# Mutating a minibinder against Erg28

The target was the ergosterol biosynthesis protein Erg28 from Eurotiomycetidae.

Target sequence: MLSLPPFEGFLPQWLVLVSVVSAANSLQAYRSEAYAAELYNGRTPEGYVYTNPLSSRTFGTWTFLSAVIRFYAAYNINNPAVYDLALWTFGIALVHFVGELVKGSARLRGRFVSPLLVASSTLTWMFWERAWYLSA

Starting binder: DDEDDEDDERRAAFTAFMMRLAIELAEEFKDDGDVGELISSLASLFISNALSSSSPEAAALFLA

Computed backbone of the complex, before any changes:
Amino acid sequence: MLSLPPFEGFLPQWLVLVSVVSAANSLQAYRSEAYAAELYNGRTPEGYVYTNPLSSRTFGTWTFLSAVIRFYAAYNINNPAVYDLALWTFGIALVHFVGELVKGSARLRGRFVSPLLVASSTLTWMFWERAWYLSA
Amino acid sequence: DDEDDEDDERRAAFTAFMMRLAIELAEEFKDDGDVGELISSLASLFISNALSSSSPEAAALFLA
Repeated sequence: MLSLPPFEGFLPQWLVLVSVVSAANSLQAYRSEAYAAELYNGRTPEGYVYTNPLSSRTFGTWTFLSAVIRFYAAYNINNPAVYDLALWTFGIALVHFVGELVKGSARLRGRFVSPLLVASSTLTWMFWERAWYLSA
Repeated sequence: DDEDDEDDERRAAFTAFMMRLAIELAEEFKDDGDVGELISSLASLFISNALSSSSPEAAALFLA
């Protein structure tokens, strides 16, 4: 009925969920700076917010690209090139979010925590299951 | 294949963690109208499929 990925295992269903979440966040980031400001919740030494309209839309563009790749991977989980592209999206996100944590533009609390957990857990999961999904 | 009971326990714990993370993601969008309802539905489907595919240990850890 609803067209869920037809594969064994539940990583593809996770990828659909995360792709839709990513697309929703992209739309929010284009509509206003509010979500991005809550995500990148640090402050400059002068007390200013790091987010501005351009940075919010840039985050949105990157997040939408990630959503597209992850969605394609959910329905092409046995294709090594597509699988590895989705891996790259989580690896890039993890490096980015850790980097922003180190730079102080984000703090490890609030809305920042979920994307950090998603990136780290999904990257780990896809490395663990890669041989299984690609052996089919 | 019966030599890796430790791997089964790790899978159960990870699966329970992912199901809880799905709940957290859905909660973040609960007030976002139709988009929130879609995300909640996808999270519920993920959890349902993970439970039907997982060991009793995973279900127990998730429900605890």

All structures and binding effects described here came from computational prediction, not laboratory measurement.

## Trial 1

Mutating the binder's phenylalanine 14 to leucine, leucine 21 to tryptophan and alanine 22 to phenylalanine sharply decreased predicted affinity. On helix 1, Phe14 had rested against target Ser121, Trp125 and Trp128, and Leu21 against target Trp14, Leu117 and Val118. The variant could not be placed reliably, perhaps because two adjacent new rings crowded the interface. The starting design remained the template for further mutations.

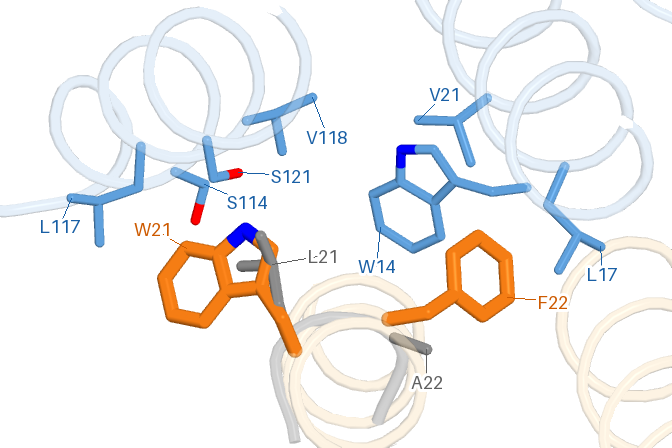
Leucine 21 to tryptophan and alanine 22 to phenylalanine near target Trp14 and Leu117, with old side chains gray, new ones orange and target residues blue. Only one of the repeated predictions is pictured each time, with dashes for its possible hydrogen bonds; the discussion ignores those that don't recur across predictions.

## Trial 2

Methionine 18 to histidine, leucine 21 to valine and phenylalanine 29 to tryptophan together increased predicted affinity. His18 kept methionine's packing against target Trp14, Ser121 and Trp125 while adding hydrogen bonds to Ser121. The larger Trp29 reached beyond target Val21 and Ala24 to Asn25 and Gln28. These gains may have outweighed the shorter valine's loss of target Val118. This variant became the template.

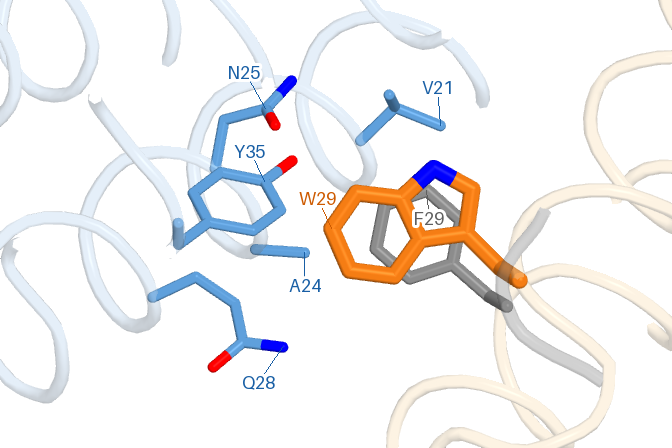
Phenylalanine 29 to tryptophan beside target Ala24, Asn25 and Gln28.

## Trial 3

The predicted effect of arginine 10 to threonine, leucine 25 to isoleucine and serine 53 to glutamate was neutral. Position 10 lost its salt bridge to target Glu129, and Ile25 kept target Trp14 but lost Val21 and Val118. New packing of binder Asp7 and Arg11 against target Trp128 may have compensated. The template was unchanged.

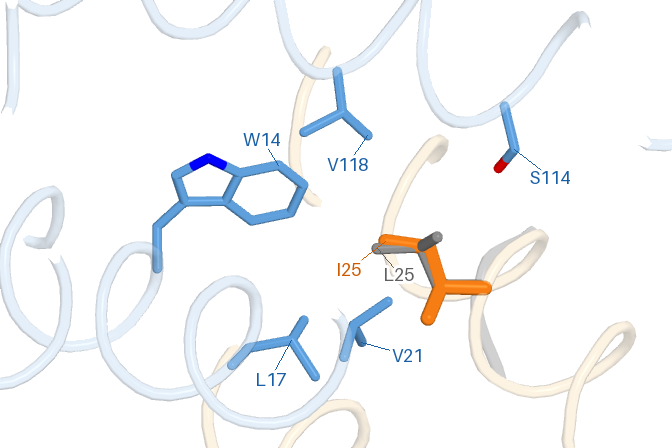
Leucine 25 to isoleucine near target Trp14, Val21 and Val118.

## Trial 4

Valine 21 to leucine, leucine 38 to isoleucine, leucine 45 to arginine and serine 54 to glycine were predicted to boost binding. Leu21 regained target Val118. On helix 2, Arg45 kept target Leu4, reached Met1 and hydrogen-bonded to the Leu2 backbone, as its long chain and polar tip allow. Either gain could explain the result, since Ile38 and Gly54 only grazed the target. All four mutations entered the template.

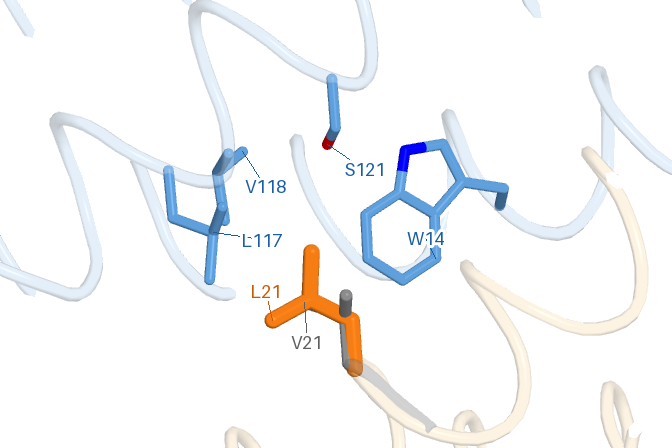
Valine 21 to leucine among target Trp14, Leu117 and Val118.

## Trial 5

With phenylalanine 14 to methionine, threonine 15 to isoleucine and alanine 50 to methionine, predicted affinity decreased steeply. Met14 lost the ring's contact with target Glu129, and Ile15 eased away from target Phe10, which Met50 still touched. Binder Arg10 and Arg11 also lost contacts, suggesting that this end of helix 1 sat less snugly. The template was kept.

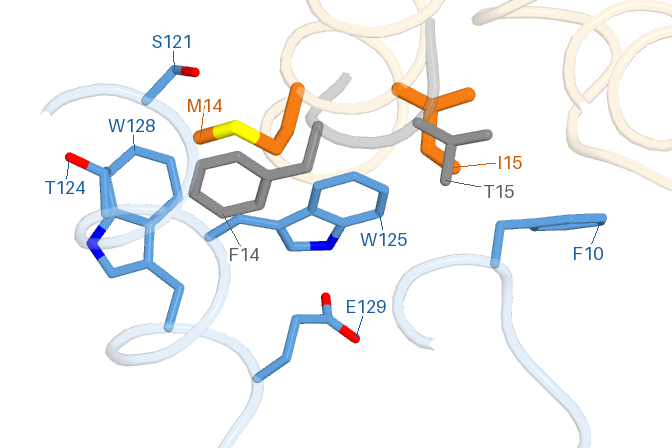
Phenylalanine 14 to methionine and threonine 15 to isoleucine near target Phe10 and Trp125.

## Trial 6

Arginine 11 to valine, histidine 18 to arginine and alanine 22 to leucine had a strongly negative predicted effect and were discarded. No reliable complex emerged. Valine could not replace Arg11's salt bridge to target Glu129, and a long, charged arginine may have fitted poorly in histidine's place by target Trp14 and Trp125.

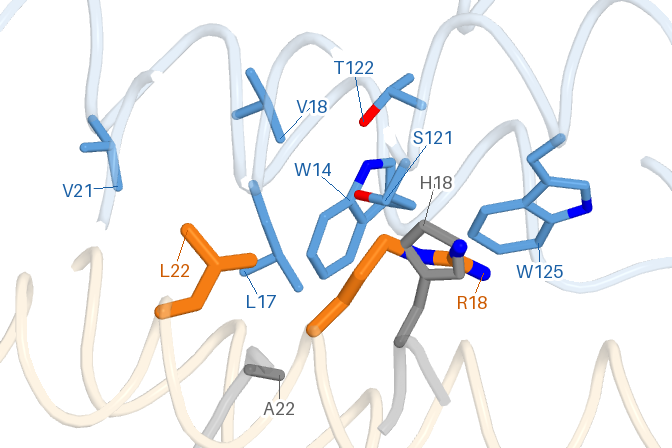
Histidine 18 to arginine and alanine 22 to leucine near target Trp14 and Ser121.

## Trial 7

Isoleucine 39 to leucine, phenylalanine 46 to tryptophan, asparagine 49 to histidine and alanine 50 to glycine were predicted to diminish binding greatly. Trp46 kept phenylalanine's partners, but His49 lost the hydrogen bond to target Gln13, and binder Leu42 and Ala43 lost target Leu17. The larger ring may have displaced helix 2, or flexible glycine destabilized it. The template stood.

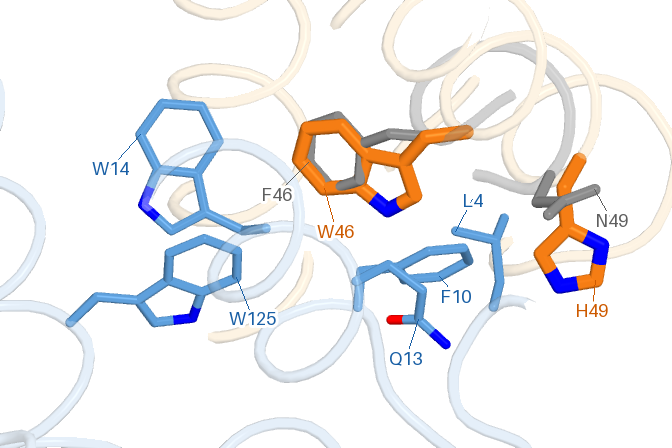
Phenylalanine 46 to tryptophan and asparagine 49 to histidine near target Phe10 and Gln13.

## Trial 8

Phenylalanine 14 to methionine, threonine 15 to methionine and alanine 43 to tryptophan caused a large decrease in predicted affinity. Met14 again lost target Glu129, while Met15 retained target Phe10. Despite its size, Trp43 scarcely met target Leu17, where alanine had packed, suggesting that the ring did not fit. None was kept.

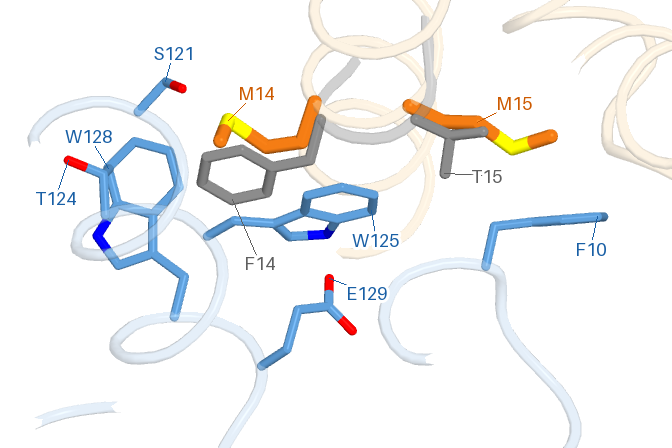
Phenylalanine 14 to methionine and threonine 15 to methionine near target Phe10 and Trp128.

## Trial 9

For phenylalanine 14 to tyrosine, tryptophan 29 to lysine and glycine 54 to isoleucine, the predicted effect was strongly negative. Tyr14 lost target Thr124 and Glu129, and Ile54, in a loop, had no lasting contact. Lys29 hydrogen-bonded to target Asn25 and Gln28, possibly a poor exchange for tryptophan's broad packing surface. The template stayed.

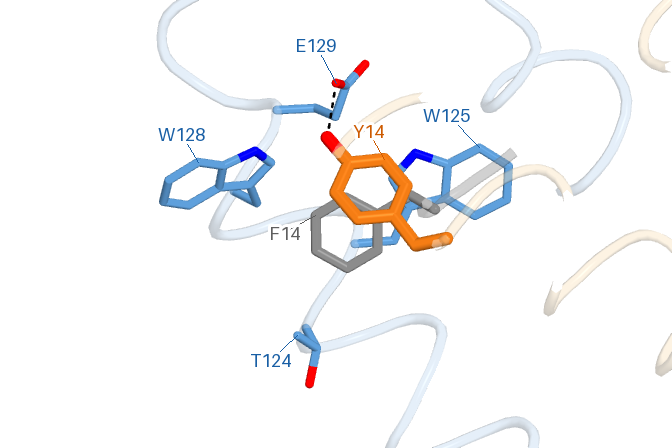
Phenylalanine 14 to tyrosine beside target Trp125, Trp128 and Glu129.

## Trial 10

Threonine 15 to isoleucine, histidine 18 to tryptophan, tryptophan 29 to leucine and arginine 45 to phenylalanine greatly decreased predicted affinity and were dropped. The binder's placement was too uncertain to assign a cause, although the mutations replaced side chains that had hydrogen-bonded to target Ser121 and Leu2.

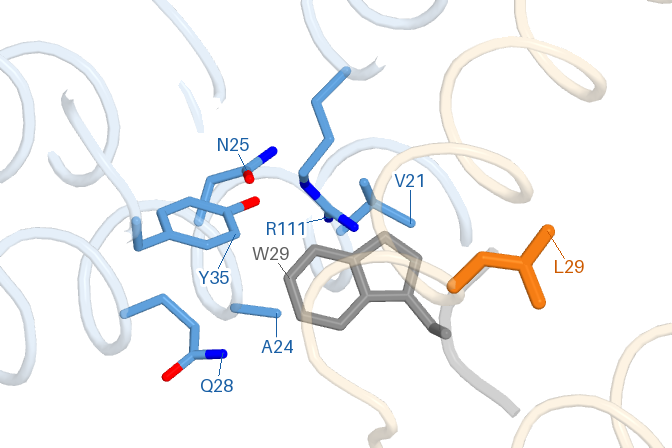
Tryptophan 29 to leucine near target Ala24 and Gln28, overlaid on the template's pose.

## Trial 11

Arginine 11 to phenylalanine, phenylalanine 17 to aspartate, leucine 21 to isoleucine and phenylalanine 46 to tyrosine were predicted to diminish binding severely. No dependable arrangement was found. Plausible costs included losing Arg11's salt bridge and introducing a charge near target Ser121, in largely nonpolar surroundings. The template was retained.

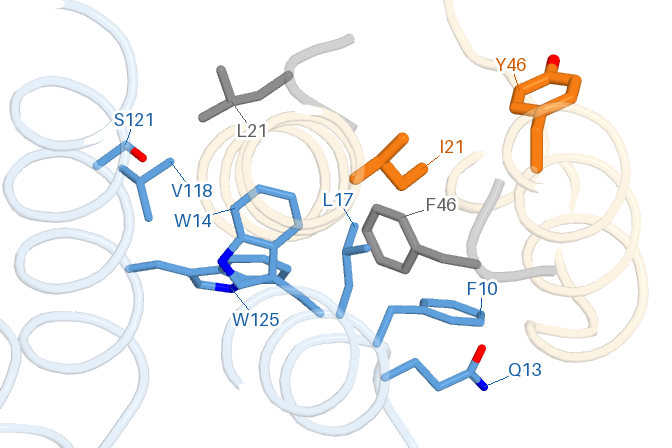
Phenylalanine 46 to tyrosine and leucine 21 to isoleucine around target Trp14, overlaid on the template's pose.

## Trial 12

After phenylalanine 14 to tyrosine, phenylalanine 17 to tryptophan and aspartate 32 to glutamate, predicted affinity decreased. Tyr14 and Trp17 gained hydrogen bonds to target Glu129 and Ser121, respectively. These apparently failed to offset the losses: loop residue 32's hydrogen bond to target Gln28, binder Arg10's salt bridge and Arg11's packing. The template did not change.

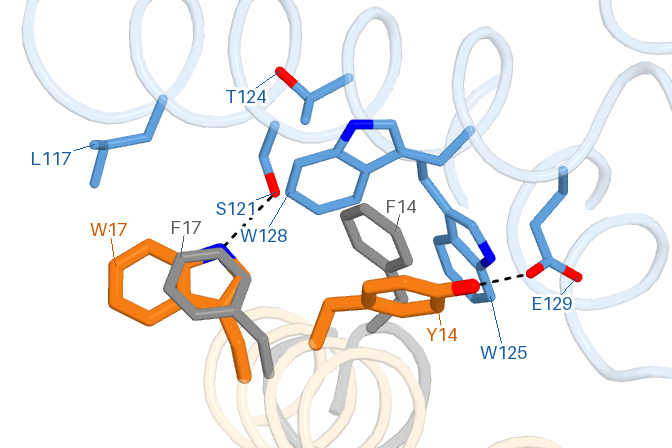
Phenylalanine 14 to tyrosine and phenylalanine 17 to tryptophan near target Ser121 and Glu129.

## Trial 13

Phenylalanine 17 to threonine, leucine 21 to isoleucine and asparagine 49 to threonine had a negative predicted effect. The small Thr17 no longer reached target Ser121, and Thr49 touched target Gln13 without hydrogen bonding. Ile21, like valine earlier, missed target Val118, suggesting that branching near the backbone suited this site less well. None was adopted.

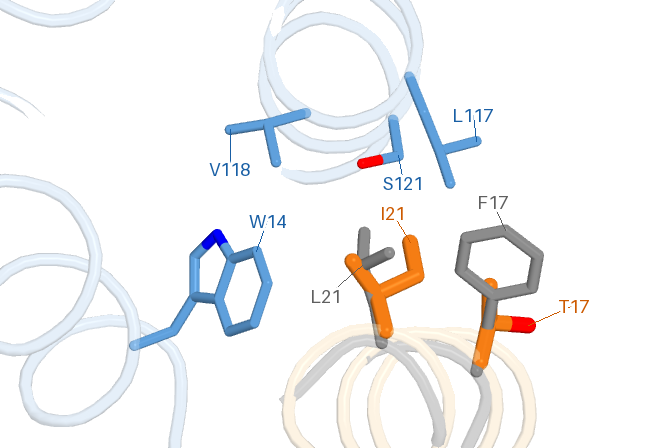
Leucine 21 to isoleucine and phenylalanine 17 to threonine near target Val118 and Ser121.

## Trial 14

Arginine 10 to threonine, leucine 25 to isoleucine, arginine 45 to glutamate and serine 53 to tyrosine left predicted affinity about level. Ile25 retained only target Trp14, and Glu45 only target Leu4, so Arg45's hydrogen bond appeared dispensable. Binder Asp7 and Arg11 again met target Trp128, perhaps balancing those losses. The template remained.

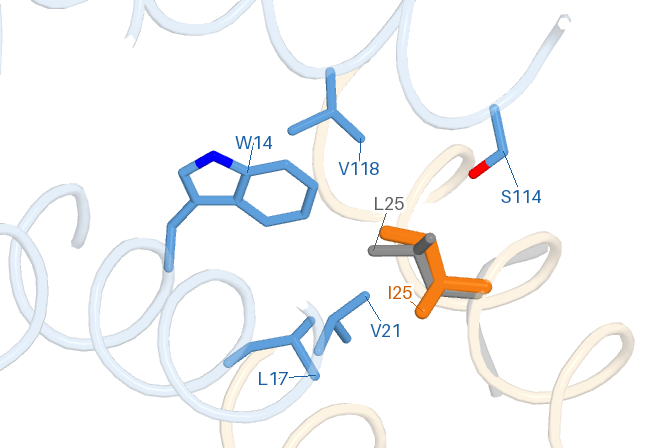
Leucine 25 to isoleucine beside target Trp14, Leu17 and Val118.

## Trial 15

Isoleucine 39 to tyrosine, alanine 43 to serine and arginine 45 to leucine sharply decreased predicted affinity. Tyr39 gained a hydrogen bond to target Asn25, but Ser43 and Leu45 only brushed target Leu17 and Leu4. Binder Leu25 lost target Trp14 and Leu17, and Trp29 changed partners, suggesting that tyrosine's bulk disturbed neighboring packing. These mutations were set aside.

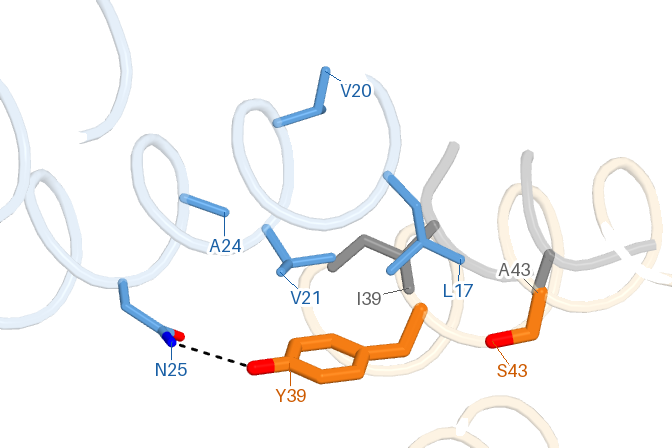
Isoleucine 39 to tyrosine and alanine 43 to serine near target Leu17 and Asn25.

## Trial 16

Aspartate 1 to serine, arginine 10 to threonine and serine 53 to lysine were predicted to boost binding. Ser1 had no stable contact, while Lys53 lay against target Phe10. Thr10 again gave up a salt bridge as binder Asp7 and Arg11 met target Trp128. Unlike the neutral Thr10 variants, this one kept Leu25 against target Val118, which may have mattered, though no mutation was tested alone. It became the template.

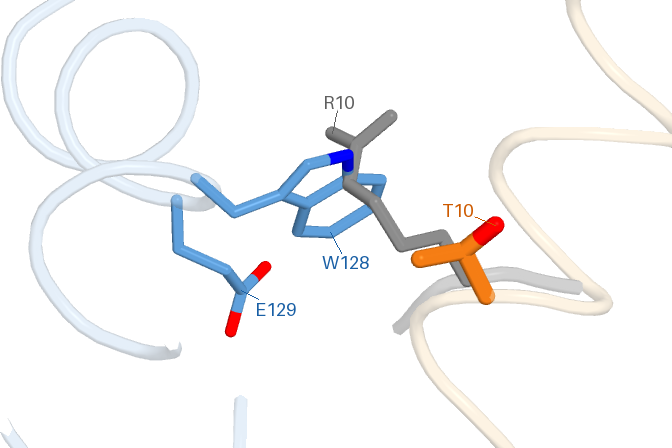
Arginine 10 to threonine beside target Trp128 and Glu129.

## What the predictions favored

Trial 16 gave the best design, with a confidently modelled interface and a large predicted improvement over the start.

Final binder: SDEDDEDDETRAAFTAFHMRLAIELAEEWKDDGDVGEIISSLASRFISNALSKGSPEAAALFLA

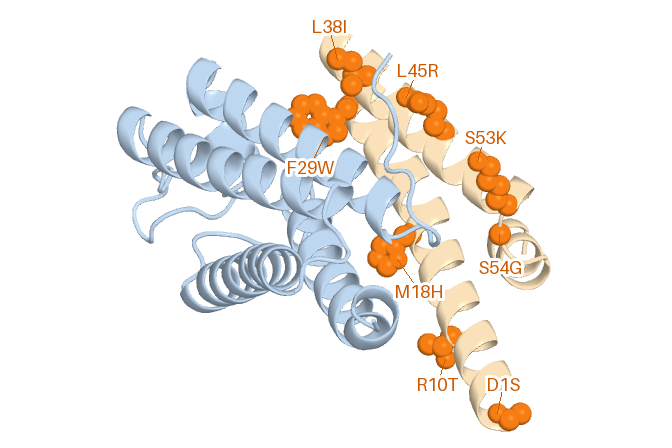
The final complex, with the target pale blue, the binder pale orange and side chains differing from the start as orange spheres.

Because mutations came in groups, individual preferences remained inferences. On helix 1, the predictions favored Arg11 pairing with target Glu129, aromatic Phe14 against target Trp125 and Trp128, and Phe17 and hydrogen-bonding His18 at target Ser121. Leucines at 21 and 25 spanned target Trp14 and Val118, and the broad Trp29 covered target Ala24, Asn25 and Gln28. Threonine sufficed at position 10.

On helix 2, they favored nonpolar Ile39, Leu42 and small Ala43 along target Leu17, Val20 and Val21, with Phe46 against target Phe10 and Trp14. Polar Asn49 bonded to target Gln13, while the long Arg45 and Lys53 reached the target's N-terminus and Phe10.

The predictions argued against replacing binder Arg11 or Phe14, enlarging His18, or adding bulk at positions 22, 39 and 43. Extra hydrogen bonds looked most useful when the surrounding packing survived.